Q: A phenylalanine near the end of the chain lies amid the site on our target, a 4Fe-4S binding protein from Seleniivibrio. The target sequence is: MAKITVQVLKEKCRGCGACVTQCPERAFSLDTDSETNRKLVNIEAARCTGCGKCIPYCRYGALIFRGE

The binder is a nanobody, numbered sequentially along its chain, and starts as: QVQLQESGGGLVQAGGSLRLSCAASGGTDNIITEAWFRQAPGKAREFAAGINVFYGTTDYEDSVKGRFTISRDNAKNTMYLQMNSLKPEDTAVYYCAAYKLVSDSGDYYGEIDIYWGKGTQVTVSS

Folding the sequences together gives this model.
Amino acid sequence: MAKITVQVLKEKCRGCGACVTQCPERAFSLDTDSETNRKLVNIEAARCTGCGKCIPYCRYGALIFRGE
Amino acid sequence: QVQLQESGGGLVQAGGSLRLSCAASGGTDNIITEAWFRQAPGKAREFAAGINVFYGTTDYEDSVKGRFTISRDNAKNTMYLQMNSLKPEDTAVYYCAAYKLVSDSGDYYGEIDIYWGKGTQVTVSS
Repeated sequence: MAKITVQVLKEKCRGCGACVTQCPERAFSLDTDSETNRKLVNIEAARCTGCGKCIPYCRYGALIFRGE
Repeated sequence: QVQLQESGGGLVQAGGSLRLSCAASGGTDNIITEAWFRQAPGKAREFAAGINVFYGTTDYEDSVKGRFTISRDNAKNTMYLQMNSLKPEDTAVYYCAAYKLVSDSGDYYGEIDIYWGKGTQVTVSS
């Protein structure tokens, strides 16, 4: 059964890092997009349990589900 | 617990428009995202559009981007899908889905429940 994981809407992400420090599974990492030189987060799907707790805490609305 | 009811489906000619509604009732607190999925004949159910309930940010599958618009009226607990420039390949049963954060105990990391509507048929004739 496929695991549901959180998706990052990169165009909404500001790279603030709040989700990186808040995720107990350490699923997020800060990175720099080589095309735009803007800070953003990436998600390691294998670490994500799909708990969804990070979604309300991202004040830029950059986190969502799209899987089943 | 959460009940989702789609409406607004029907038959429309190519190039036409439809607006789908999904009314949520029951225990709707802690719904954190919602989405529309669709299932064309003989195909797997696939994501079409999603919305973050708190901030209204949206995500779209590439084949509908620019033609479909998802929105939500939080006071009515109702999500909408405005579908413009419809094509025969948009023919499908459309389902709304809600992702609800459930409480956890000290024994586990937490979970999401996904609730589904019964679906509404959209048929686009050429």

How should I read your answers?

A: Every structure and binding effect here is a computed estimate, not a measurement. Mutations are always in the binder, and each mutant is compared with the working design, the best so far.

Q: Take tyrosine 55 to phenylalanine in CDR2 and glycine 110 to alanine in CDR3. Tyr55 hydrogen-bonds to the target's Pro56 backbone and rests against Cys58, Arg59 and Gly61; Gly110 grazes its Cys51 and Lys53. Is the mutant better, worse or the same?

A: Far worse, by prediction, with no reliable binding arrangement. Either the lost hydroxyl or the added methyl could be responsible.

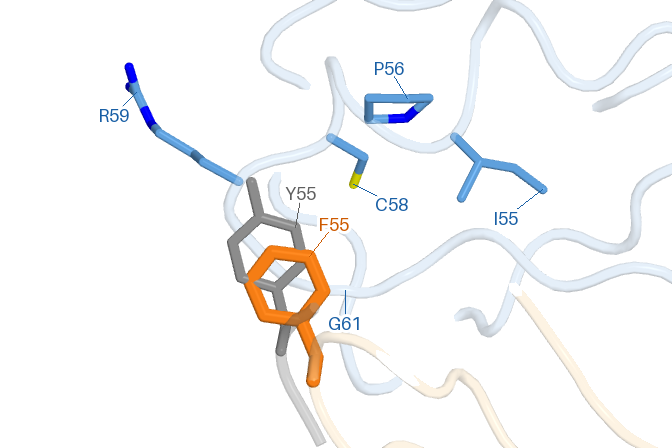
Tyrosine 55 to phenylalanine near target Pro56, Cys58 and Arg59, with the old side chain gray, the new orange and target residues blue. The close-ups each come from a single predicted structure, whose polar contacts are dashed; some don't hold up in repeat predictions, and the text doesn't count them.

Q: What happens to affinity with isoleucine 32 to valine and aspartate 59 to valine? Ile32, in CDR1, covers the target's Gly52, Ile55, Pro56 and Phe65; Asp59, in CDR2, touches its Leu9 and forms a salt bridge with Arg66.

A: Predicted affinity falls sharply, and no convincing complex emerges. Reduced hydrophobic contact and the missing charge are both plausible causes.

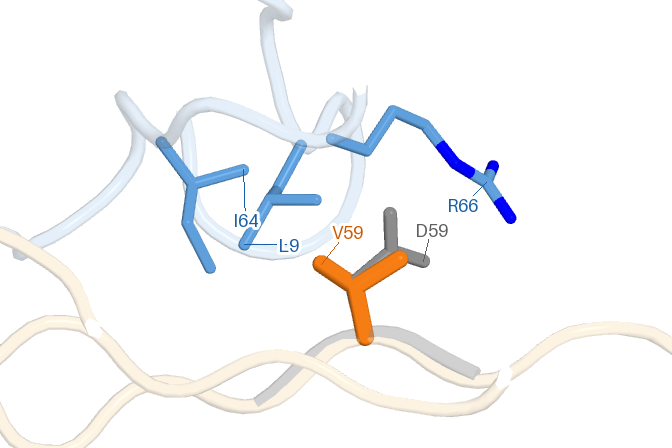
Aspartate 59 to valine, overlaid on the earlier pose, near target Leu9 and Arg66.

Q: State whether tyrosine 55 to phenylalanine is favourable alongside glycine 106 to tryptophan. Tyr55 has the contacts already described; Gly106, in CDR3, has no lasting ones.

A: Favourable in the model, so this becomes the working design. Phe55 loses the hydrogen bond but stays against the target's Cys58, Arg59 and Gly61, while Trp106 reaches its Gln22, Pro24, Lys53 and Tyr57. The binder's Ser105 also gains a backbone hydrogen bond to target Lys53. The added contact may help, though neither mutation is isolated.

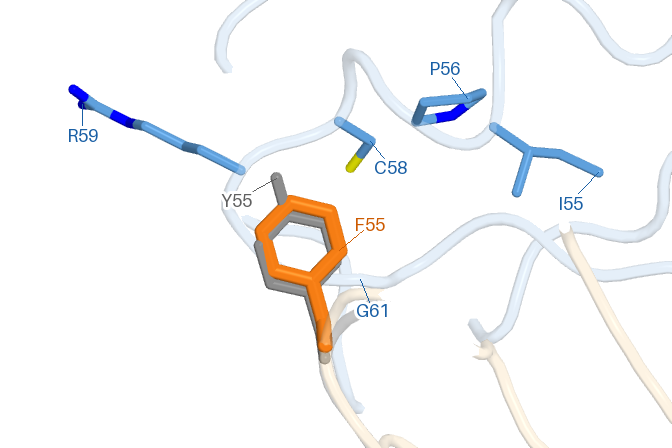
Tyrosine 55 to phenylalanine beside target Cys58, Arg59 and Gly61.

Q: Claim: tryptophan 106 to glycine with glycine 110 to glutamate binds better. Trp106 holds that new patch, and Gly110 skims the target's Thr49, Gly50 and Cys51. Agree?

A: Disagree; it is predicted to bind worse. Glu110 forms a salt bridge with target Lys53, but the tryptophan's contacts and Ser105's bond disappear. The new charge pair apparently cannot compensate.

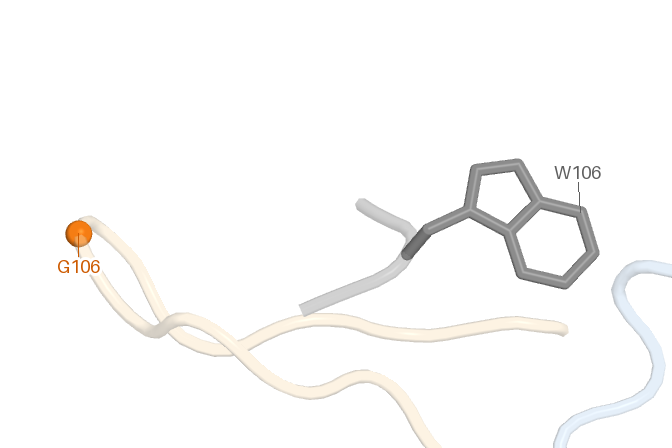
Tryptophan 106 to glycine, with the old binder overlaid on the new pose and no target residue near enough to show.

Q: In CDR2, Gly50 and Ile51 only brush the target's Ile64. Is glycine 50 to phenylalanine with isoleucine 51 to leucine better, worse or the same?

A: Much worse in the prediction, which finds no dependable pose. There may be no room for a ring, or the strand may be distorted.

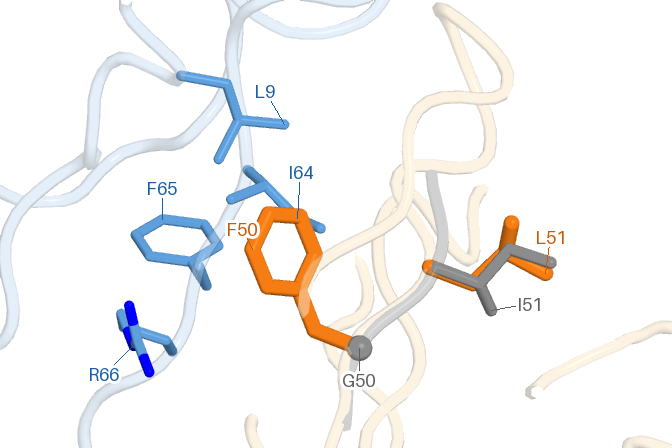
Glycine 50 to phenylalanine and isoleucine 51 to leucine, overlaid on the earlier pose, near target Ile64 and Phe65.

Q: Phe55 lies against the target's Cys58, Arg59 and Gly61. What does phenylalanine 55 to isoleucine do to affinity?

A: Computed affinity drops steeply, and the placement becomes uncertain. Both residues are hydrophobic, so this loop probably suits a flat ring better than a branched chain.

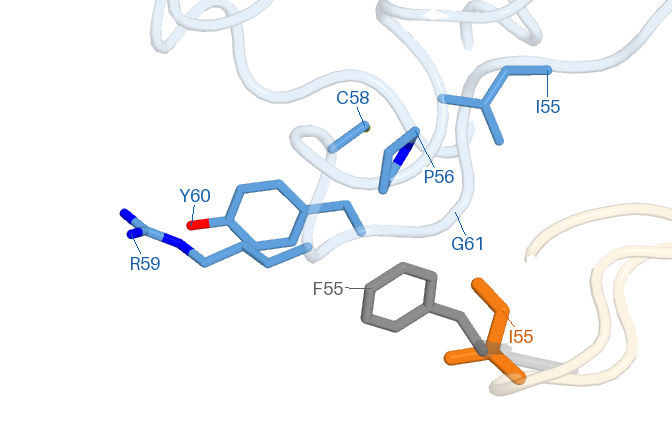
Phenylalanine 55 to isoleucine beside target Cys58, Arg59 and Gly61.

Q: Are threonine 33 to arginine and tyrosine 99 to phenylalanine favourable together? Thr33, in CDR1, touches the target's Ile64; Tyr99, in CDR3, meets its Ile4 and Phe65 and hydrogen-bonds to the Gly67 backbone.

A: Strongly unfavourable, as modelled, with no trustworthy complex. Arginine brings bulk and charge to a hydrophobic spot, and phenylalanine lacks the bonding hydroxyl; either could matter.

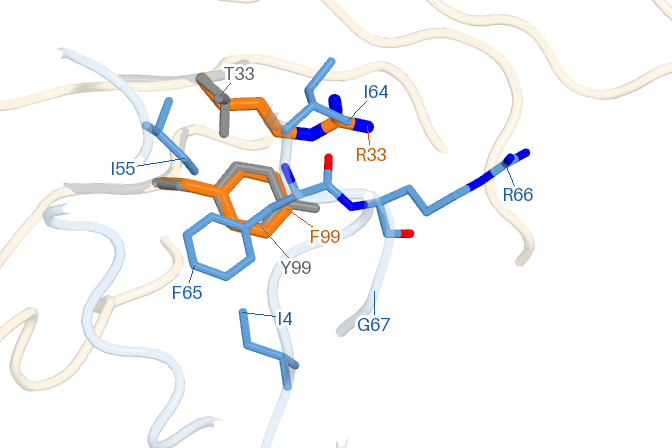
Threonine 33 to arginine and tyrosine 99 to phenylalanine, overlaid on the earlier pose, near target Ile64, Phe65 and Gly67.

Q: Claim: isoleucine 51 to aspartate, at that light contact with target Ile64, improves binding. Agree?

A: Disagree; predicted binding is far worse, without a settled pose. So slight a contact cannot explain that. Ile51 may instead support CDR2 from within the nanobody's core.

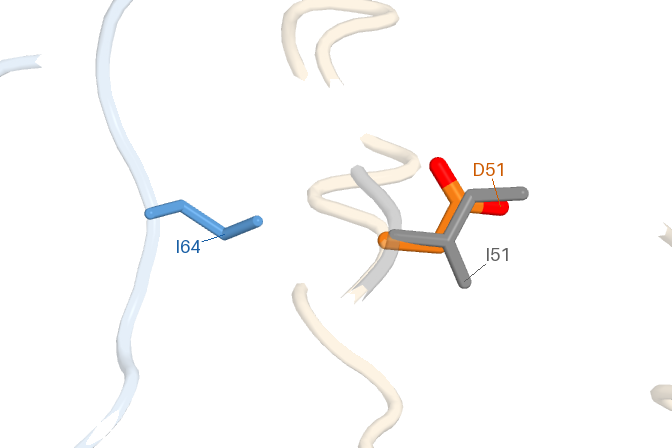
Isoleucine 51 to aspartate, overlaid on the earlier pose, near target Ile64.

Q: Next come isoleucine 51 to valine, at the same spot, and tyrosine 108 to phenylalanine in CDR3, where the backbone hydrogen-bonds to target Lys53. Better, worse or the same?

A: Far worse, the model suggests. Val51 still grazes target Ile64, but Phe108 loses steady contact, and backbone bonds from Ser105 to target Lys53 and Ile112 to target Gly50 vanish. CDR3 seems to shift, though the contacts do not reveal why.

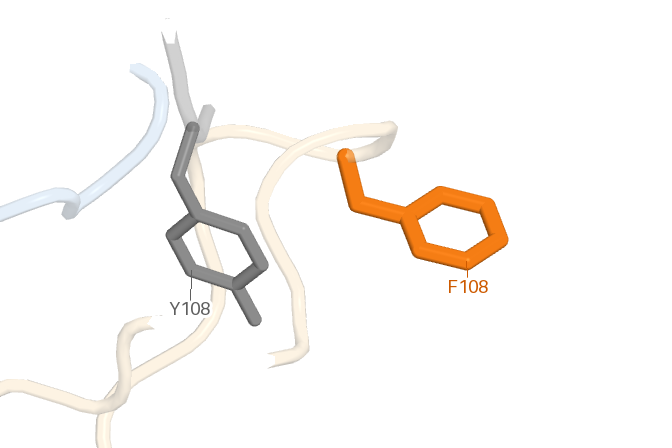
Tyrosine 108 to phenylalanine, with the old binder overlaid on the new pose and no target residue near enough to show.

Q: Phe54, in CDR2, rests on the target's Pro56. What happens to affinity with phenylalanine 54 to lysine?

A: Predicted affinity rises, and the mutation joins the working design. Lys54 still touches Pro56 and adds a hydrogen bond to its backbone, while the binder's Glu111 engages target Ile4. Lysine probably suits because its carbon chain can pack while its amine reaches a carbonyl.

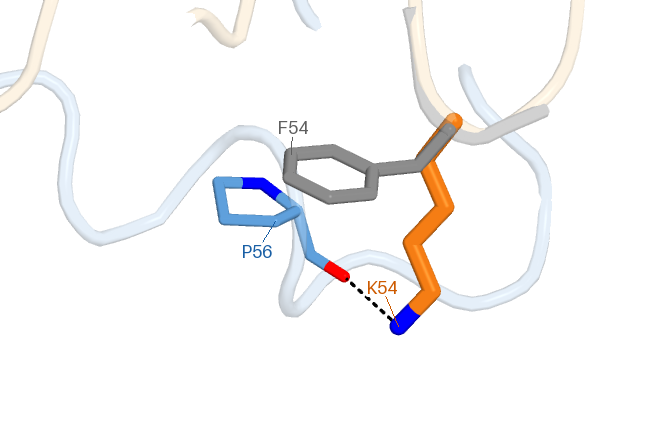
Phenylalanine 54 to lysine beside target Pro56.

Q: State whether isoleucine 32 to valine with phenylalanine 55 to methionine is favourable. Ile32 covers the target's Gly52, Ile55 and Pro56; Phe55 spans its Pro56, Cys58, Arg59 and Gly61.

A: Very unfavourable by prediction, with no clear docking arrangement. Shortening one side chain and removing the other's ring could each loosen the fit around target Pro56.

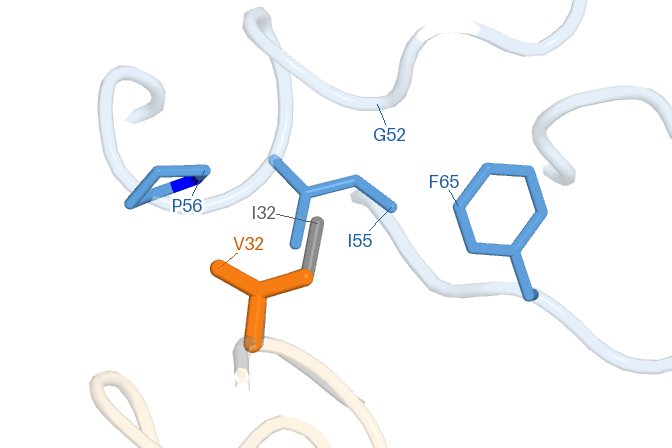
Isoleucine 32 to valine, overlaid on the earlier pose, near target Gly52, Ile55 and Pro56.

Q: Ile112, in CDR3, contacts the target's Ile4 and Phe65 and bonds backbone to backbone with its Gly50. Claim: isoleucine 112 to leucine binds better. Agree?

A: Disagree; modelled binding is much worse. Leu112 keeps only Phe65, and the binder's Tyr109 leaves target Pro24. Isoleucine's branch near the backbone likely both fits the surface and steadies the loop.

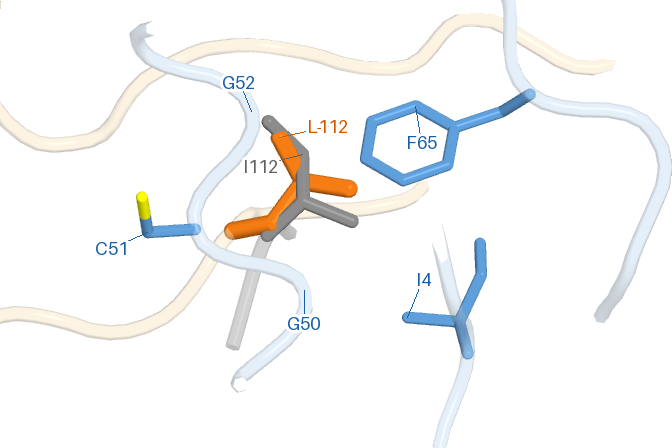
Isoleucine 112 to leucine near target Ile4, Gly50 and Phe65.

Q: Consider isoleucine 32 to tryptophan with threonine 33 to methionine. Ile32 sits as before, and Thr33 touches the target's Ile64 and Phe65. Better, worse or the same?

A: Predicted to be far worse, with no credible pose. Both replacements are larger and may crowd the interface.

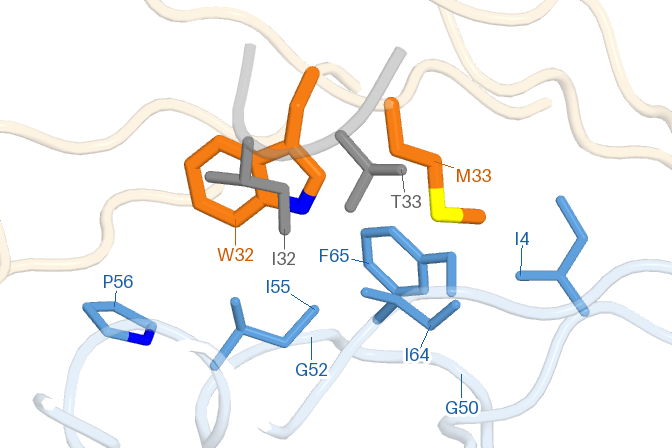
Isoleucine 32 to tryptophan and threonine 33 to methionine near target Ile55, Ile64 and Phe65.

Q: How does affinity respond to phenylalanine 55 to valine with aspartate 59 to tyrosine? Phe55 lies along the target's Pro56 loop, and Asp59 pairs with its Arg66.

A: Expected affinity falls heavily, and the model cannot place the binder reliably. Losing either the ring or the salt bridge might suffice.

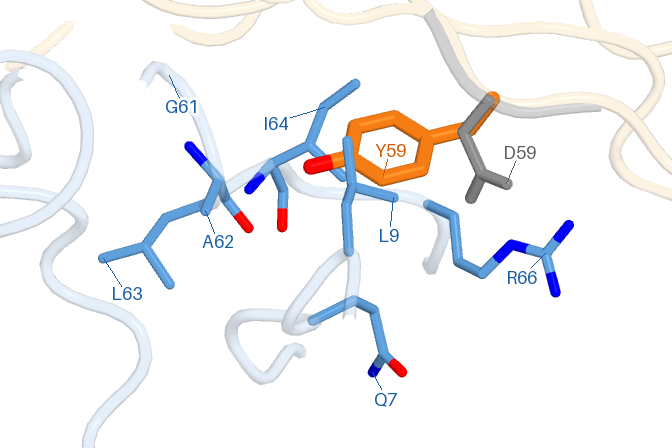
Aspartate 59 to tyrosine, overlaid on the earlier pose, near target Leu9 and Arg66.

Q: Is tyrosine 99 to tryptophan with glycine 110 to leucine favourable? Tyr99 meets the target's Phe65 and Gly67, while Gly110 skims its Thr49 to Cys51.

A: Highly unfavourable in the prediction, leaving no firm pose. Tryptophan lacks the hydroxyl, and leucine may hinder a turn that needs glycine's flexibility.

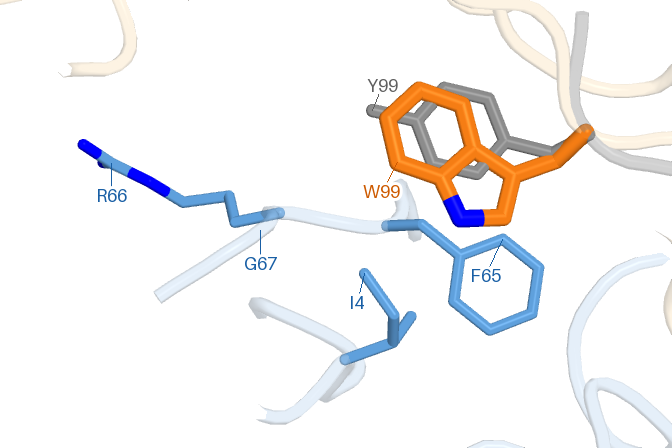
Tyrosine 99 to tryptophan near target Phe65 and Gly67.

Q: Claim: aspartate 107 to asparagine with glycine 110 to asparagine binds better. In CDR3, Asp107 has no lasting target contact and Gly110 only faint ones. Agree?

A: Disagree; it is computed to bind worse. Neither asparagine engages the target, and Ser105 and Tyr108 lose their backbone bonds to its Lys53. An altered loop shape seems likely.

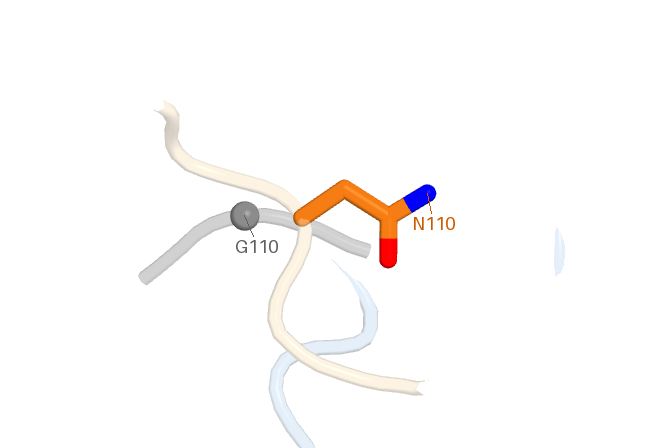
Glycine 110 to asparagine, with no target residue near enough to show.

Q: Ser105 and Tyr108 both hydrogen-bond to target Lys53 through their backbones. Is serine 105 to alanine with tyrosine 108 to serine better, worse or the same?

A: About the same by prediction, so it is not adopted. Both bonds survive, presumably because they need no particular side chain. Trp106 gains contact with the target's Pro24 and Lys53, while Glu111 loses its Ile4.

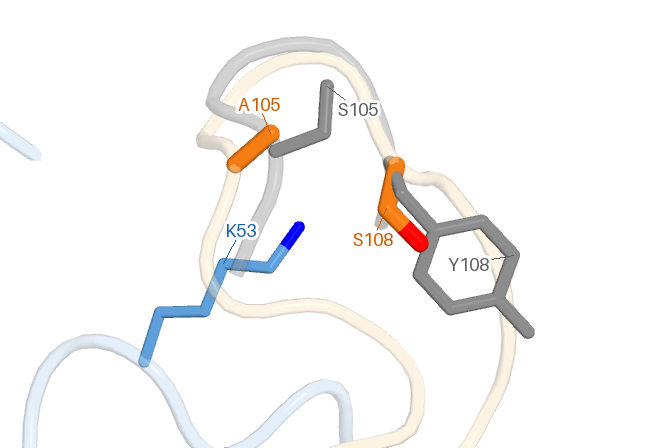
Serine 105 to alanine and tyrosine 108 to serine beside target Lys53.

Q: What do threonine 58 to tyrosine and aspartate 59 to leucine do to affinity? In CDR2, Thr58 brushes the target's Leu9, and Asp59 touches Leu9 and pairs with Arg66.

A: Predicted affinity falls sharply. Tyr58 makes only glancing contact. Leu59 touches the target's Gln7, Leu9, Ile64 and Arg66, but the salt bridge is gone and CDR1 loses some packing. Hydrophobic contact seems a poor substitute for the charge pair, though Tyr58 may contribute.

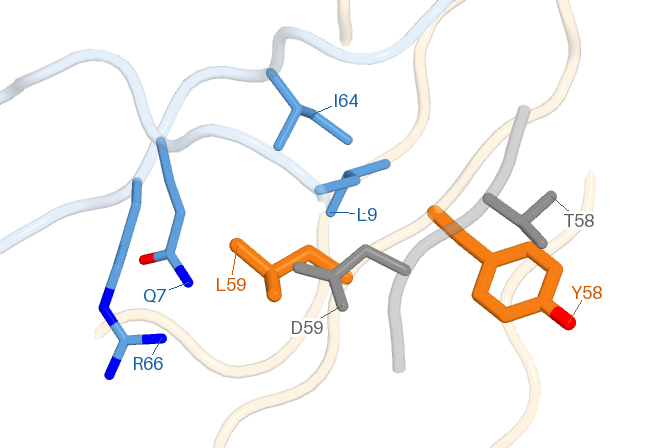
Threonine 58 to tyrosine and aspartate 59 to leucine near target Leu9, Ile64 and Arg66.

Q: Which design comes out best?

A: The one carrying phenylalanine 54 to lysine, tyrosine 55 to phenylalanine and glycine 106 to tryptophan. It is predicted to bind far better than the start, with a confidently modelled interface: QVQLQESGGGLVQAGGSLRLSCAASGGTDNIITEAWFRQAPGKAREFAAGINVKFGTTDYEDSVKGRFTISRDNAKNTMYLQMNSLKPEDTAVYYCAAYKLVSDSWDYYGEIDIYWGKGTQVTVSS

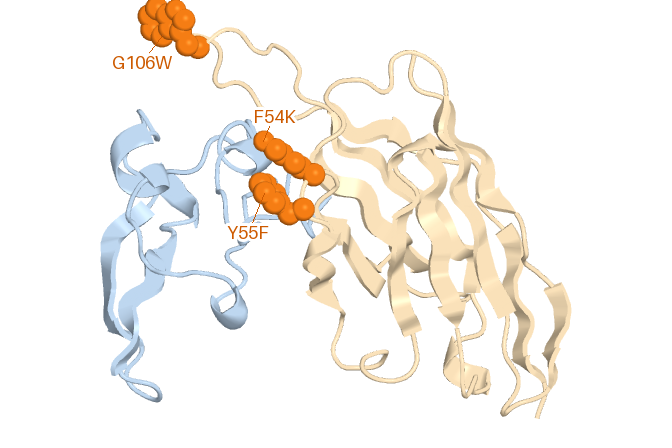
The final complex, with the target pale blue, the binder pale orange and the changed side chains as orange spheres.

Q: What does this target want from a binder?

A: The predictions favour closely fitted hydrophobic contact: Ile32, Thr33, Tyr99 and Ile112 around the target's Ile4, Ile55, Ile64 and Phe65. Its Pro56 loop suits an aromatic ring at binder position 55 and a lysine at 54 that both packs and hydrogen-bonds. Acidic Asp59 and framework Glu61 meet target Arg66, while framework Arg45 pairs with target Glu68.

CDR3 does best when its backbone can bond to the target's Thr49, Gly50 and Lys53. Trp106 arrives with a predicted gain, but it is never tested alone and its contacts do not persist in the final model.

The predictions argue against losing the ring at 55, swapping Ile112 for leucine or putting a charge at 51. More tentatively, since those mutations come in pairs, they discourage resizing Ile32 or Thr33 and replacing Asp59, Tyr99 or Gly110.